Substitutions in an antibody against a putative Bacillus M23/M37 family peptidase

Target peptidase, possibly a single domain: MLLIIDEVLNTTNKRLAQIDEILLMNTNSTLKLIDMQIKLLNDVEEQTEDKQLLEQINKQIERLKNNRVLLVLVTKYIVKNELSVQEKRVITDIFKRD

Starting antibody Fv, numbered sequentially along each chain: VH: QVQLQQSGAELVRPGTSVKISCKASGYTDNDLNIGWVKQRPGHGLEWIGDIRLEYSITNYNEKFKGKATLTADTSSSTAYMQLSSLTSEDSAVYFCATTRDENTYWGQGTTLTVSS VL: DIQMTQSSSSFSVSLGDRTTITCKASEDVYGSVAWFQQKPGNAPRLLISGASTLATGVPSRFSGSGSGKDYTLSITSLQTEDVATYYCQQLFFVPETFGGGTKLEIK

Folding the sequences together gives this model.
């Protein structure tokens, strides 16, 4: 967990940034897929009254939102060459809950 | 202190292209991110995209893909935005901006007028 | 795309009064909100970063707050030089998006 964050933050921007049109493209494609999955789960949630199913749907939506946030921050670090204090805190808060 | 100096106003005909420059100075490292913003009267502010100067890594607002092309010259610390296939909808003030240590510095703006 | 909604397009406010400008994001933007002041003919000027951090050189009568989807810029003891248009911006998601702006006028 912290090693993955450290690797993203400690990796010299030079190598990842120089090669990384493909990683940026793949990450953006994955973000689109996550958005579609969240939309489908929200649609199912609006169509069901089963309380246990609703609880499982909400858990999956929260997991997908956390993954989406982490992928957003990867692309942001590649392009912006930094993360703000608040963005770093978002990462920490996600991993503390897990 | 970071300063951004943009190229001057442009008056151009529809269907042509224009290239706006944004020269950065007043900083000590060479890995700056330059963002571009469009402002039309009545339309507020729109983020176009940004570029990481050192490696020319770009990220675009999908709305502006095909319209705007962002490039950089790291030796002169200058970012460029080319706008193609100009129409009257492209008439606006265009700003470059950068954020460093959570402070945002803006260029003075470049007025583009697309006139038939 | 994240919509940033400023509920009022304009206010008329008396000198010395307190005013509050609100901005609502269409989803959580994790406190990555900036506030800008723009006067006619000028570039925007950063007032607040990170929802609540006052930018260097900005008078302390400006303050920001908020979390989640709801963010607020407050101006206490309004001065004549505060007549401007104010924009919020979310910077967490791509594309970065601005609110529609709120024009502040003196009665």
């Amino acid at each position: 967990m912290l090693l993955i964050i450290d690797e993203v933050l400690n990796t010299t921007n030079k190598r990842l940034a120089q090669i990384d049109e493909i990683l940026l493209m793949n990450t953006n494609s994955t973000l689109k897929l996550i958005d579609m999955q969240i939309k489908l789960l929200n649609d199912v949630e609006e169509q069901t009254e089963d309380k246990q199913l609703l609880e499982q749907i909400n858990k999956q939506i929260e997991r997908l939102k956390n993954n989406r946030v982490l992928l957003v921050l990867v692309t942001k670090y590649i392009v912006k060459n930094e993360l703000s204090v608040q963005e770093k805190r978002v990462i920490t808060d996600i991993f503390k809950r897990d | 202190q970071v300063q951004l100096q943009q190229s001057g106003a442009e008056l151009v005909r529809p269907g042509t292209s224009v290239k706006i420059s944004c020269k950065a100075s007043g900083y000590t490292d060479n890995d700056l991110n330059i963002g571009w913003v469009k402002q039309r009267p009545g339309h507020g502010l729109e983020w176009i995209g940004d570029i990481r100067l050192e490696y020319s890594i770009t990220n675009y607002n999908e709305k502006f893909k095909g319209k705007a092309t962002l490039t950089a010259d790291t030796s002169s610390s200058t970012a460029y935005m080319q706008l193609s296939s100009l129409t009257s909808e492209d008439s606006a003030v265009y700003f470059c901006a950068t954020t460093r240590d959570e402070n945002t510095y803006w260029g003075q703006g470049t007025t583009l007028t697309v006139s038939s | 795309d994240i919509q940033m909604t400023q509920s009022s397009s304009s206010f008329s406010v008396s000198l010395g009064d307190r005013t509050t400008i609100t901005c609502k994001a269409s989803e959580d933007v994790y406190g990555s909100v900036a506030w800008f002041q723009q006067k006619p003919g000028n570039a925007p000027r950063l007032l607040i970063s990170g929802a609540s951090t006052l930018a260097t050189g900005v008078p302390s009568r400006f303050s920001g707050s908020g979390s989640g989807k709801d963010y607020t810029l407050s101006i206490t003891s309004l001065q004549t030089e505060d007549v401007a248009t104010y924009y919020c911006q979310q910077l967490f998601f791509v594309p970065e998006t601005f609110g529609g702006g709120t024009k502040l006028e003196i009665k």

All structures, and every verdict on binding, came from computation rather than measurement.

1. Heavy-chain Glu54Ala and Ile57Ala, both in CDR-H2, together ranked higher than the starting design and became the running best. Glu54 had made no lasting contact, and Ala54 only grazed target Asn13. Ile57 had rested on target Ala17 and Ile78, whereas Ala57 met Ala17 and Asp20. Heavy-chain Tyr55 gained contact with target Leu16 and a hydrogen bond to Asp20, suggesting that smaller neighbors let it settle against the helix.

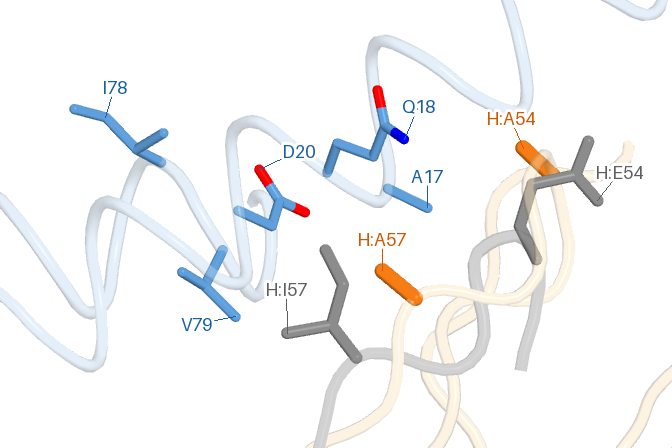
Heavy-chain Ile57Ala and Glu54Ala are shown near target Ala17, Asp20 and Ile78, with old side chains gray, new ones orange and target residues blue. Dashes in these pictures mark polar contacts in a single prediction; the description keeps to bonds found in a majority of the models.

2. Light-chain Leu91Arg, Phe92Tyr and Glu96Val ranked far lower, and no reliable binding pose emerged. In the running best, these CDR-L3 positions supplied a backbone hydrogen bond to target Lys76, hydrophobic contact with Val69, Val72 and Leu73, and a salt bridge to Lys80, respectively. Valine cannot form that bridge, though any of the substitutions could have contributed.

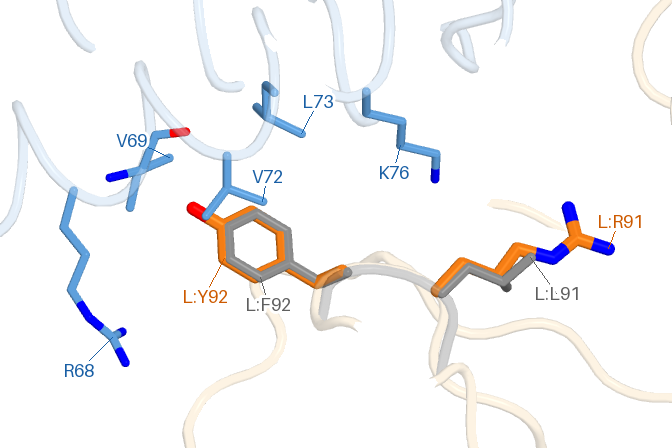
Light-chain Phe92Tyr and Leu91Arg are overlaid on the earlier pose near target Val69, Val72, Leu73 and Lys76.

3. Combining heavy-chain Ala57Met with light-chain Gly50Gln and Leu91Ile also ranked much worse. Ala57 had sat against target Ala17 and Asp20, Gly50 had brushed Gln86, and Leu91 had bonded to Lys76. The longer methionine and glutamine may have caused crowding, but the model was too uncertain to show new contacts.

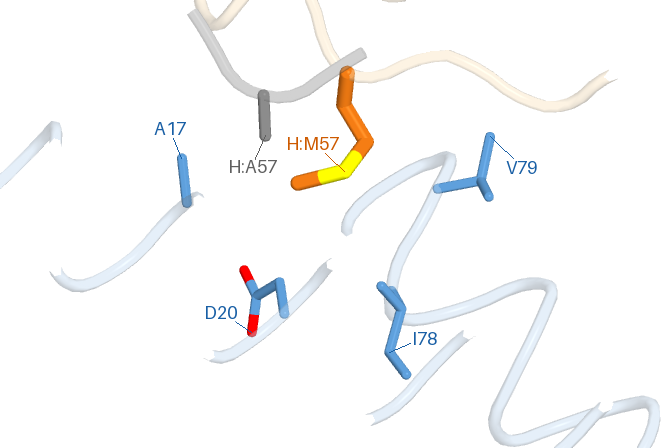
Heavy-chain Ala57Met is shown with target Ala17, Asp20, Ile78 and Val79.

4. Light-chain Gly31Glu, in CDR-L1, was predicted to bind more weakly. Glycine had scarcely reached target Gln86, while glutamate lay against it and formed a hydrogen bond. These added contacts do not explain the decline, although a negative charge may be unwelcome so near target Glu87.

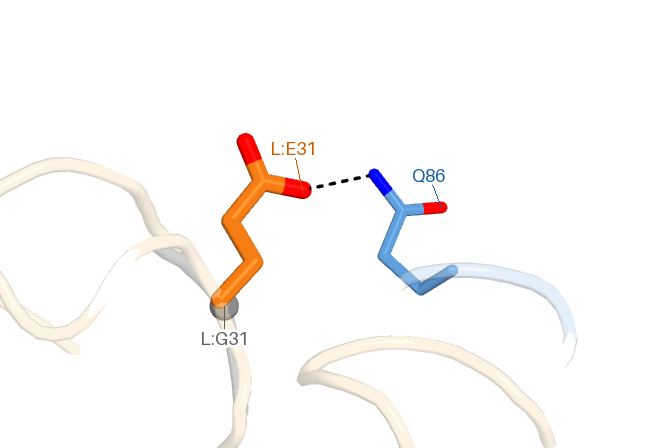
Light-chain Gly31Glu is shown beside target Gln86.

5. Heavy-chain Tyr55Lys was predicted to destabilize the complex greatly. Tyrosine had covered target Asn13, Leu16, Ala17 and Asp20 and hydrogen-bonded to Asp20. Lysine formed a salt bridge with Asp20 and still touched Leu16, but let go of Asn13 and Ala17. The charge pair apparently could not replace a broad ring lying along the helix.

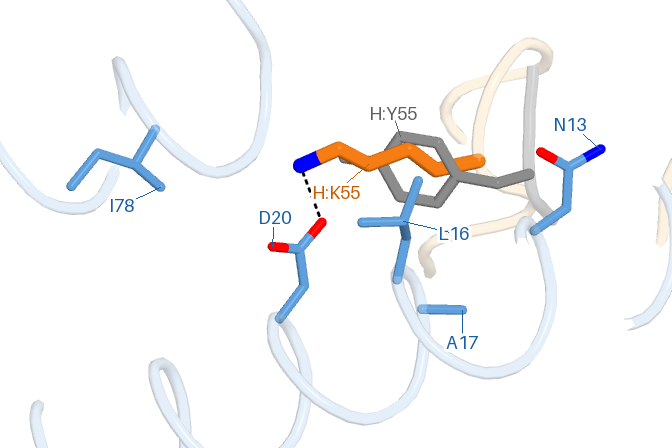
Heavy-chain Tyr55Lys is shown with target Asn13, Leu16, Ala17 and Asp20.

6. On its own, light-chain Leu91Arg ranked far below the running best. The backbone hydrogen bond to target Lys76 survived, but arginine added no contact, and light-chain Ser32 lost its hydrogen bond to target Glu87. A long, positively charged side chain near Lys76 may have unsettled this region.

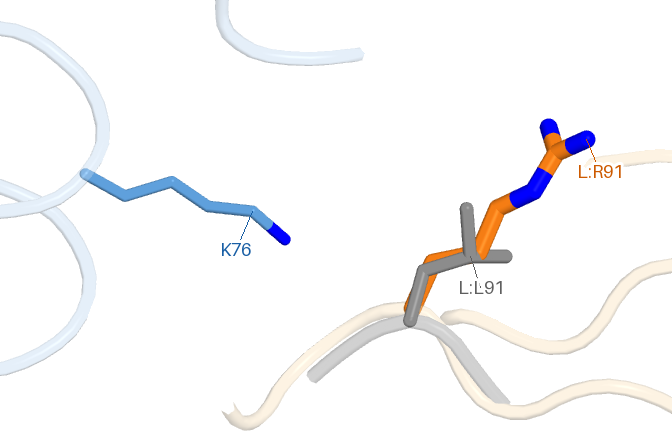
Light-chain Leu91Arg is shown next to target Lys76.

7. The design with heavy-chain Ala54Tyr and Asp101Asn ranked much lower. Tyr54 only skimmed target Asn13, as alanine had. In CDR-H3, Asp101 had made a backbone hydrogen bond to target Glu82 despite their like charges. Asn101 removed the repulsion but also lost the bond, which may have mattered more.

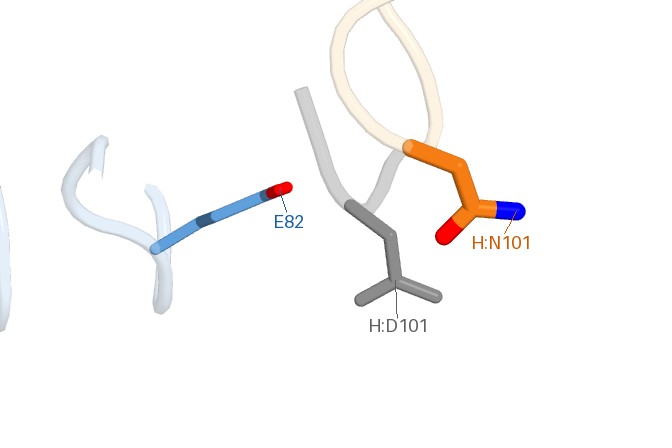
Heavy-chain Asp101Asn is shown near target Glu82.

8. Heavy-chain Asp50Glu with Glu102Phe was predicted to bind far more weakly. Glu50 preserved the salt bridge to target Lys80 and also reached Val79. Glu102 had touched target Ser84 and Val85, but phenylalanine retained only Ser84. A nonpolar ring may suit that site poorly, though the longer acid at position 50 could share the blame.

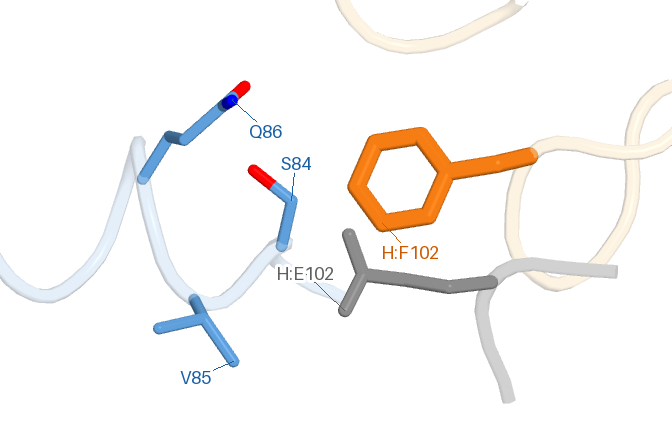
Heavy-chain Glu102Phe is shown with target Ser84, Val85 and Gln86.

9. Heavy-chain Asn30Asp and Ala57Ile ranked worse. Position 30 had no stable target contact in either form. The restored isoleucine touched target Glu21 and Ile78 instead of Ala17 and Asp20. Several starting contacts with target Val79 and Asn81 returned, while heavy-chain Tyr55 lost its Leu16 contact and Asp20 hydrogen bond. This reversal suggested that a small residue 57 helped position Tyr55.

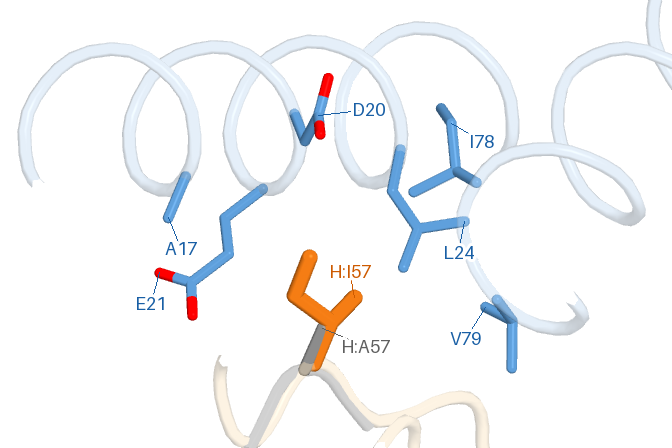
Heavy-chain Ala57Ile is shown near target Ala17, Asp20, Glu21 and Ile78, with the old binder overlaid on the new pose.

10. Heavy-chain Asn33His and Asp101Leu, together with light-chain Leu91Phe, ranked far worse and yielded no dependable model of the complex. The original residues had contacted target Lys80, Glu82 and Lys76, respectively. With all these sites changed at once, the decline could not be traced to any one substitution.

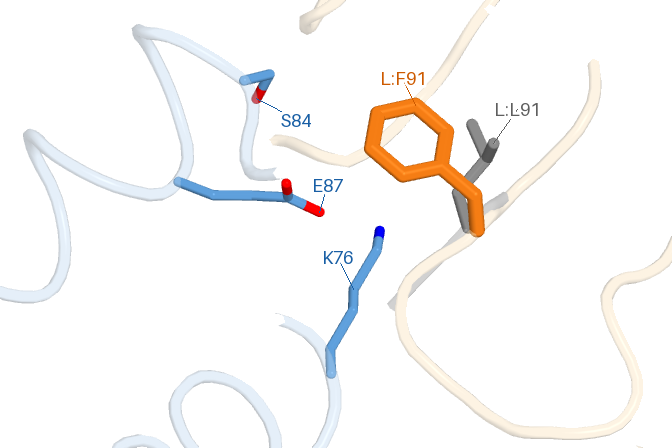
Light-chain Leu91Phe is placed on the earlier pose beside target Lys76, Ser84 and Glu87.

11. Heavy-chain Asp31Asn, Arg52Ser and Tyr55Trp were predicted to destabilize the complex severely. Asn31 lost the hydrogen bond to target Asn81, and Ser52 gave up those that arginine had made to the backbone of Ile78 and Val79, probably being too short. Of tyrosine's helix contacts, Trp55 kept only Asp20, and the antibody shifted on the target.

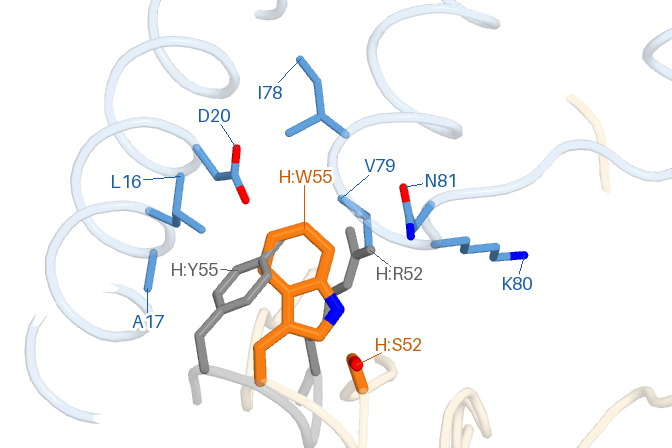
Heavy-chain Tyr55Trp and Arg52Ser are shown with target Asp20, Ile78, Val79 and Asn81.

12. With heavy-chain Asp50Arg and light-chain Ser32Phe, the design ranked far lower, and its placement was uncertain. Asp50 had formed a salt bridge with target Lys80, which arginine would be expected to repel. Ser32 had hydrogen-bonded to target Glu87, something a phenylalanine side chain cannot do.

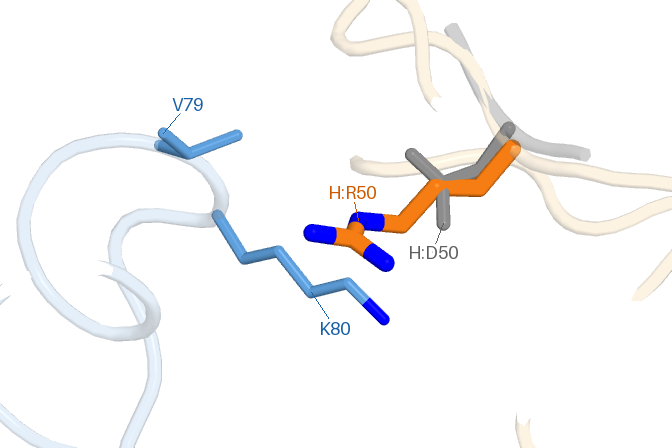
Heavy-chain Asp50Arg is superimposed on the earlier pose near target Val79 and Lys80.

13. Heavy-chain Asp101Trp plus light-chain Phe93Trp was predicted to bind much more weakly. Trp93 extended phenylalanine's contact with target Arg68 to Val69 and Val72. However, Trp101 lost the backbone hydrogen bond to target Glu82, and neighboring heavy-chain Glu102 left Ser84. Disturbing CDR-H3 may have outweighed the extra hydrophobic contact.

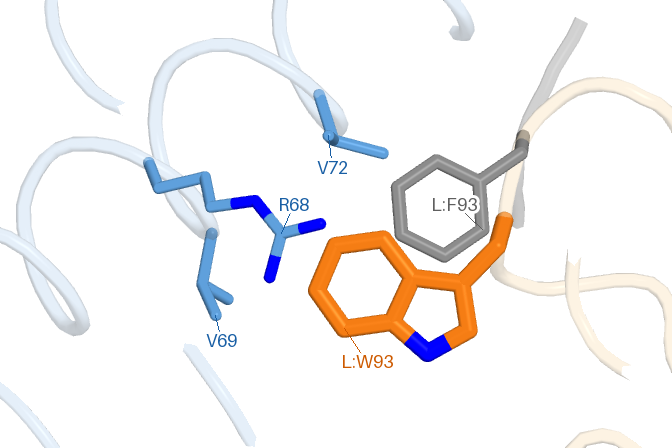
Light-chain Phe93Trp is shown against target Arg68, Val69 and Val72.

14. Heavy-chain Glu102Asp with light-chain Gly31Lys and Pro95Leu ranked better and became the running best. The shorter Asp102 kept target Ser84 and Val85 and added a hydrogen bond to the Val85 backbone. Lys31 rested on target Gln86, as glutamate had in design 4, but with the opposite charge. Position 95 remained out of contact, although adjacent light-chain Val94 reached target Leu24. Heavy-chain Asp101 also no longer crowded the charge of target Glu82. The gain could not be assigned to a single substitution.

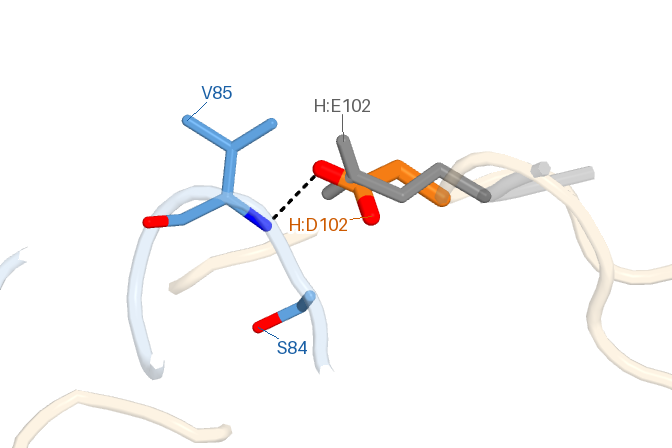
Heavy-chain Glu102Asp is shown with target Ser84 and Val85.

15. Heavy-chain Asp31His, Asn33Trp and Arg52Leu ranked far below the running best. His31 maintained the hydrogen bond to target Asn81, and Trp33 added Val79 to the existing Lys80 contact. Leu52, whose side chain cannot donate hydrogen bonds, lost arginine's hold on the Ile78 and Val79 backbone. Heavy-chain Tyr55 also released target Leu16 and Asp20, suggesting that CDR-H2 had loosened.

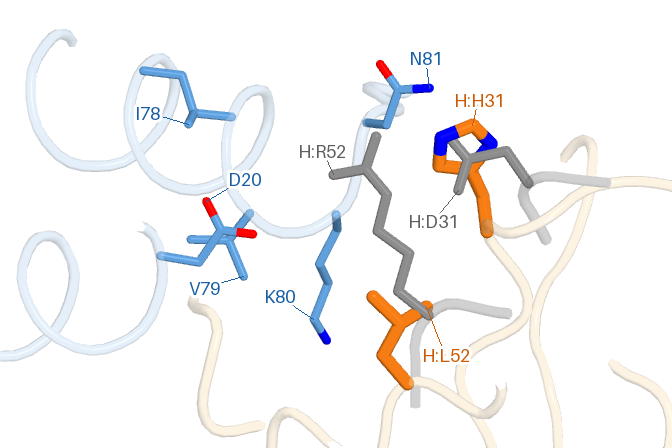
Heavy-chain Asp31His and Arg52Leu are shown near target Ile78, Val79 and Asn81.

16. Light-chain Leu91Tyr was predicted to bind more tightly and became the running best. Tyrosine kept the backbone hydrogen bond to target Lys76 and added contact with Glu87. Elsewhere, heavy-chain Asn33 reached target Glu82, and light-chain Tyr30 gained a backbone hydrogen bond to Gln86. An uncharged ring with a polar tip seemed to fit between target Lys76 and Glu87 better than leucine or arginine.

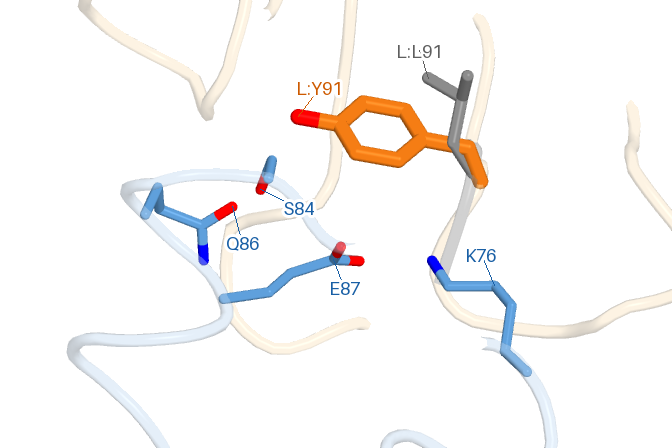
Light-chain Leu91Tyr is shown with target Lys76, Ser84, Gln86 and Glu87.

Design 16 was the best overall and ranked far above the start, with a confidently predicted interface. It carried heavy-chain Glu54Ala, Ile57Ala and Glu102Asp, and light-chain Gly31Lys, Leu91Tyr and Pro95Leu.

Final sequence: VH: QVQLQQSGAELVRPGTSVKISCKASGYTDNDLNIGWVKQRPGHGLEWIGDIRLAYSATNYNEKFKGKATLTADTSSSTAYMQLSSLTSEDSAVYFCATTRDDNTYWGQGTTLTVSS VL: DIQMTQSSSSFSVSLGDRTTITCKASEDVYKSVAWFQQKPGNAPRLLISGASTLATGVPSRFSGSGSGKDYTLSITSLQTEDVATYYCQQYFFVLETFGGGTKLEIK

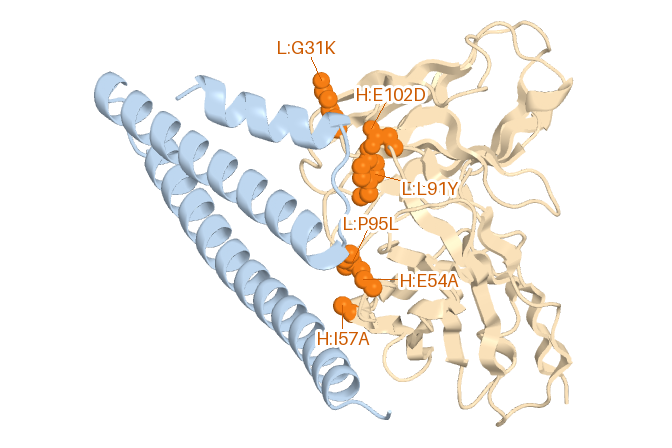
The final complex is shown with the target pale blue, the binder pale orange and the side chains that differ from the start as orange spheres.

The predictions favor a binder that lays heavy-chain Tyr55 along the target helix from Asn13 to Asp20, with small residues at heavy-chain 54 and 57. Around target Ile78 to Glu82, they favor polar partners: heavy-chain Arg52 for the backbone, heavy-chain Asp31 for Asn81, and the acids heavy-chain Asp50 and light-chain Glu96 for Lys80. Heavy-chain Asp102 suits the target Val85 backbone. Light-chain Phe92 and Phe93 cover the hydrophobic patch of target Val69, Val72 and Leu73, while light-chain Tyr91 and Ser32 meet target Glu87.

The clearest things to avoid, each tested alone, are lysine at heavy-chain 55, arginine at light-chain 91 and glutamate at light-chain 31. Evidence from combined substitutions also argues, less firmly, against replacing heavy-chain Arg52 or Asp101, enlarging heavy-chain 57, or removing the acids that face target Lys80.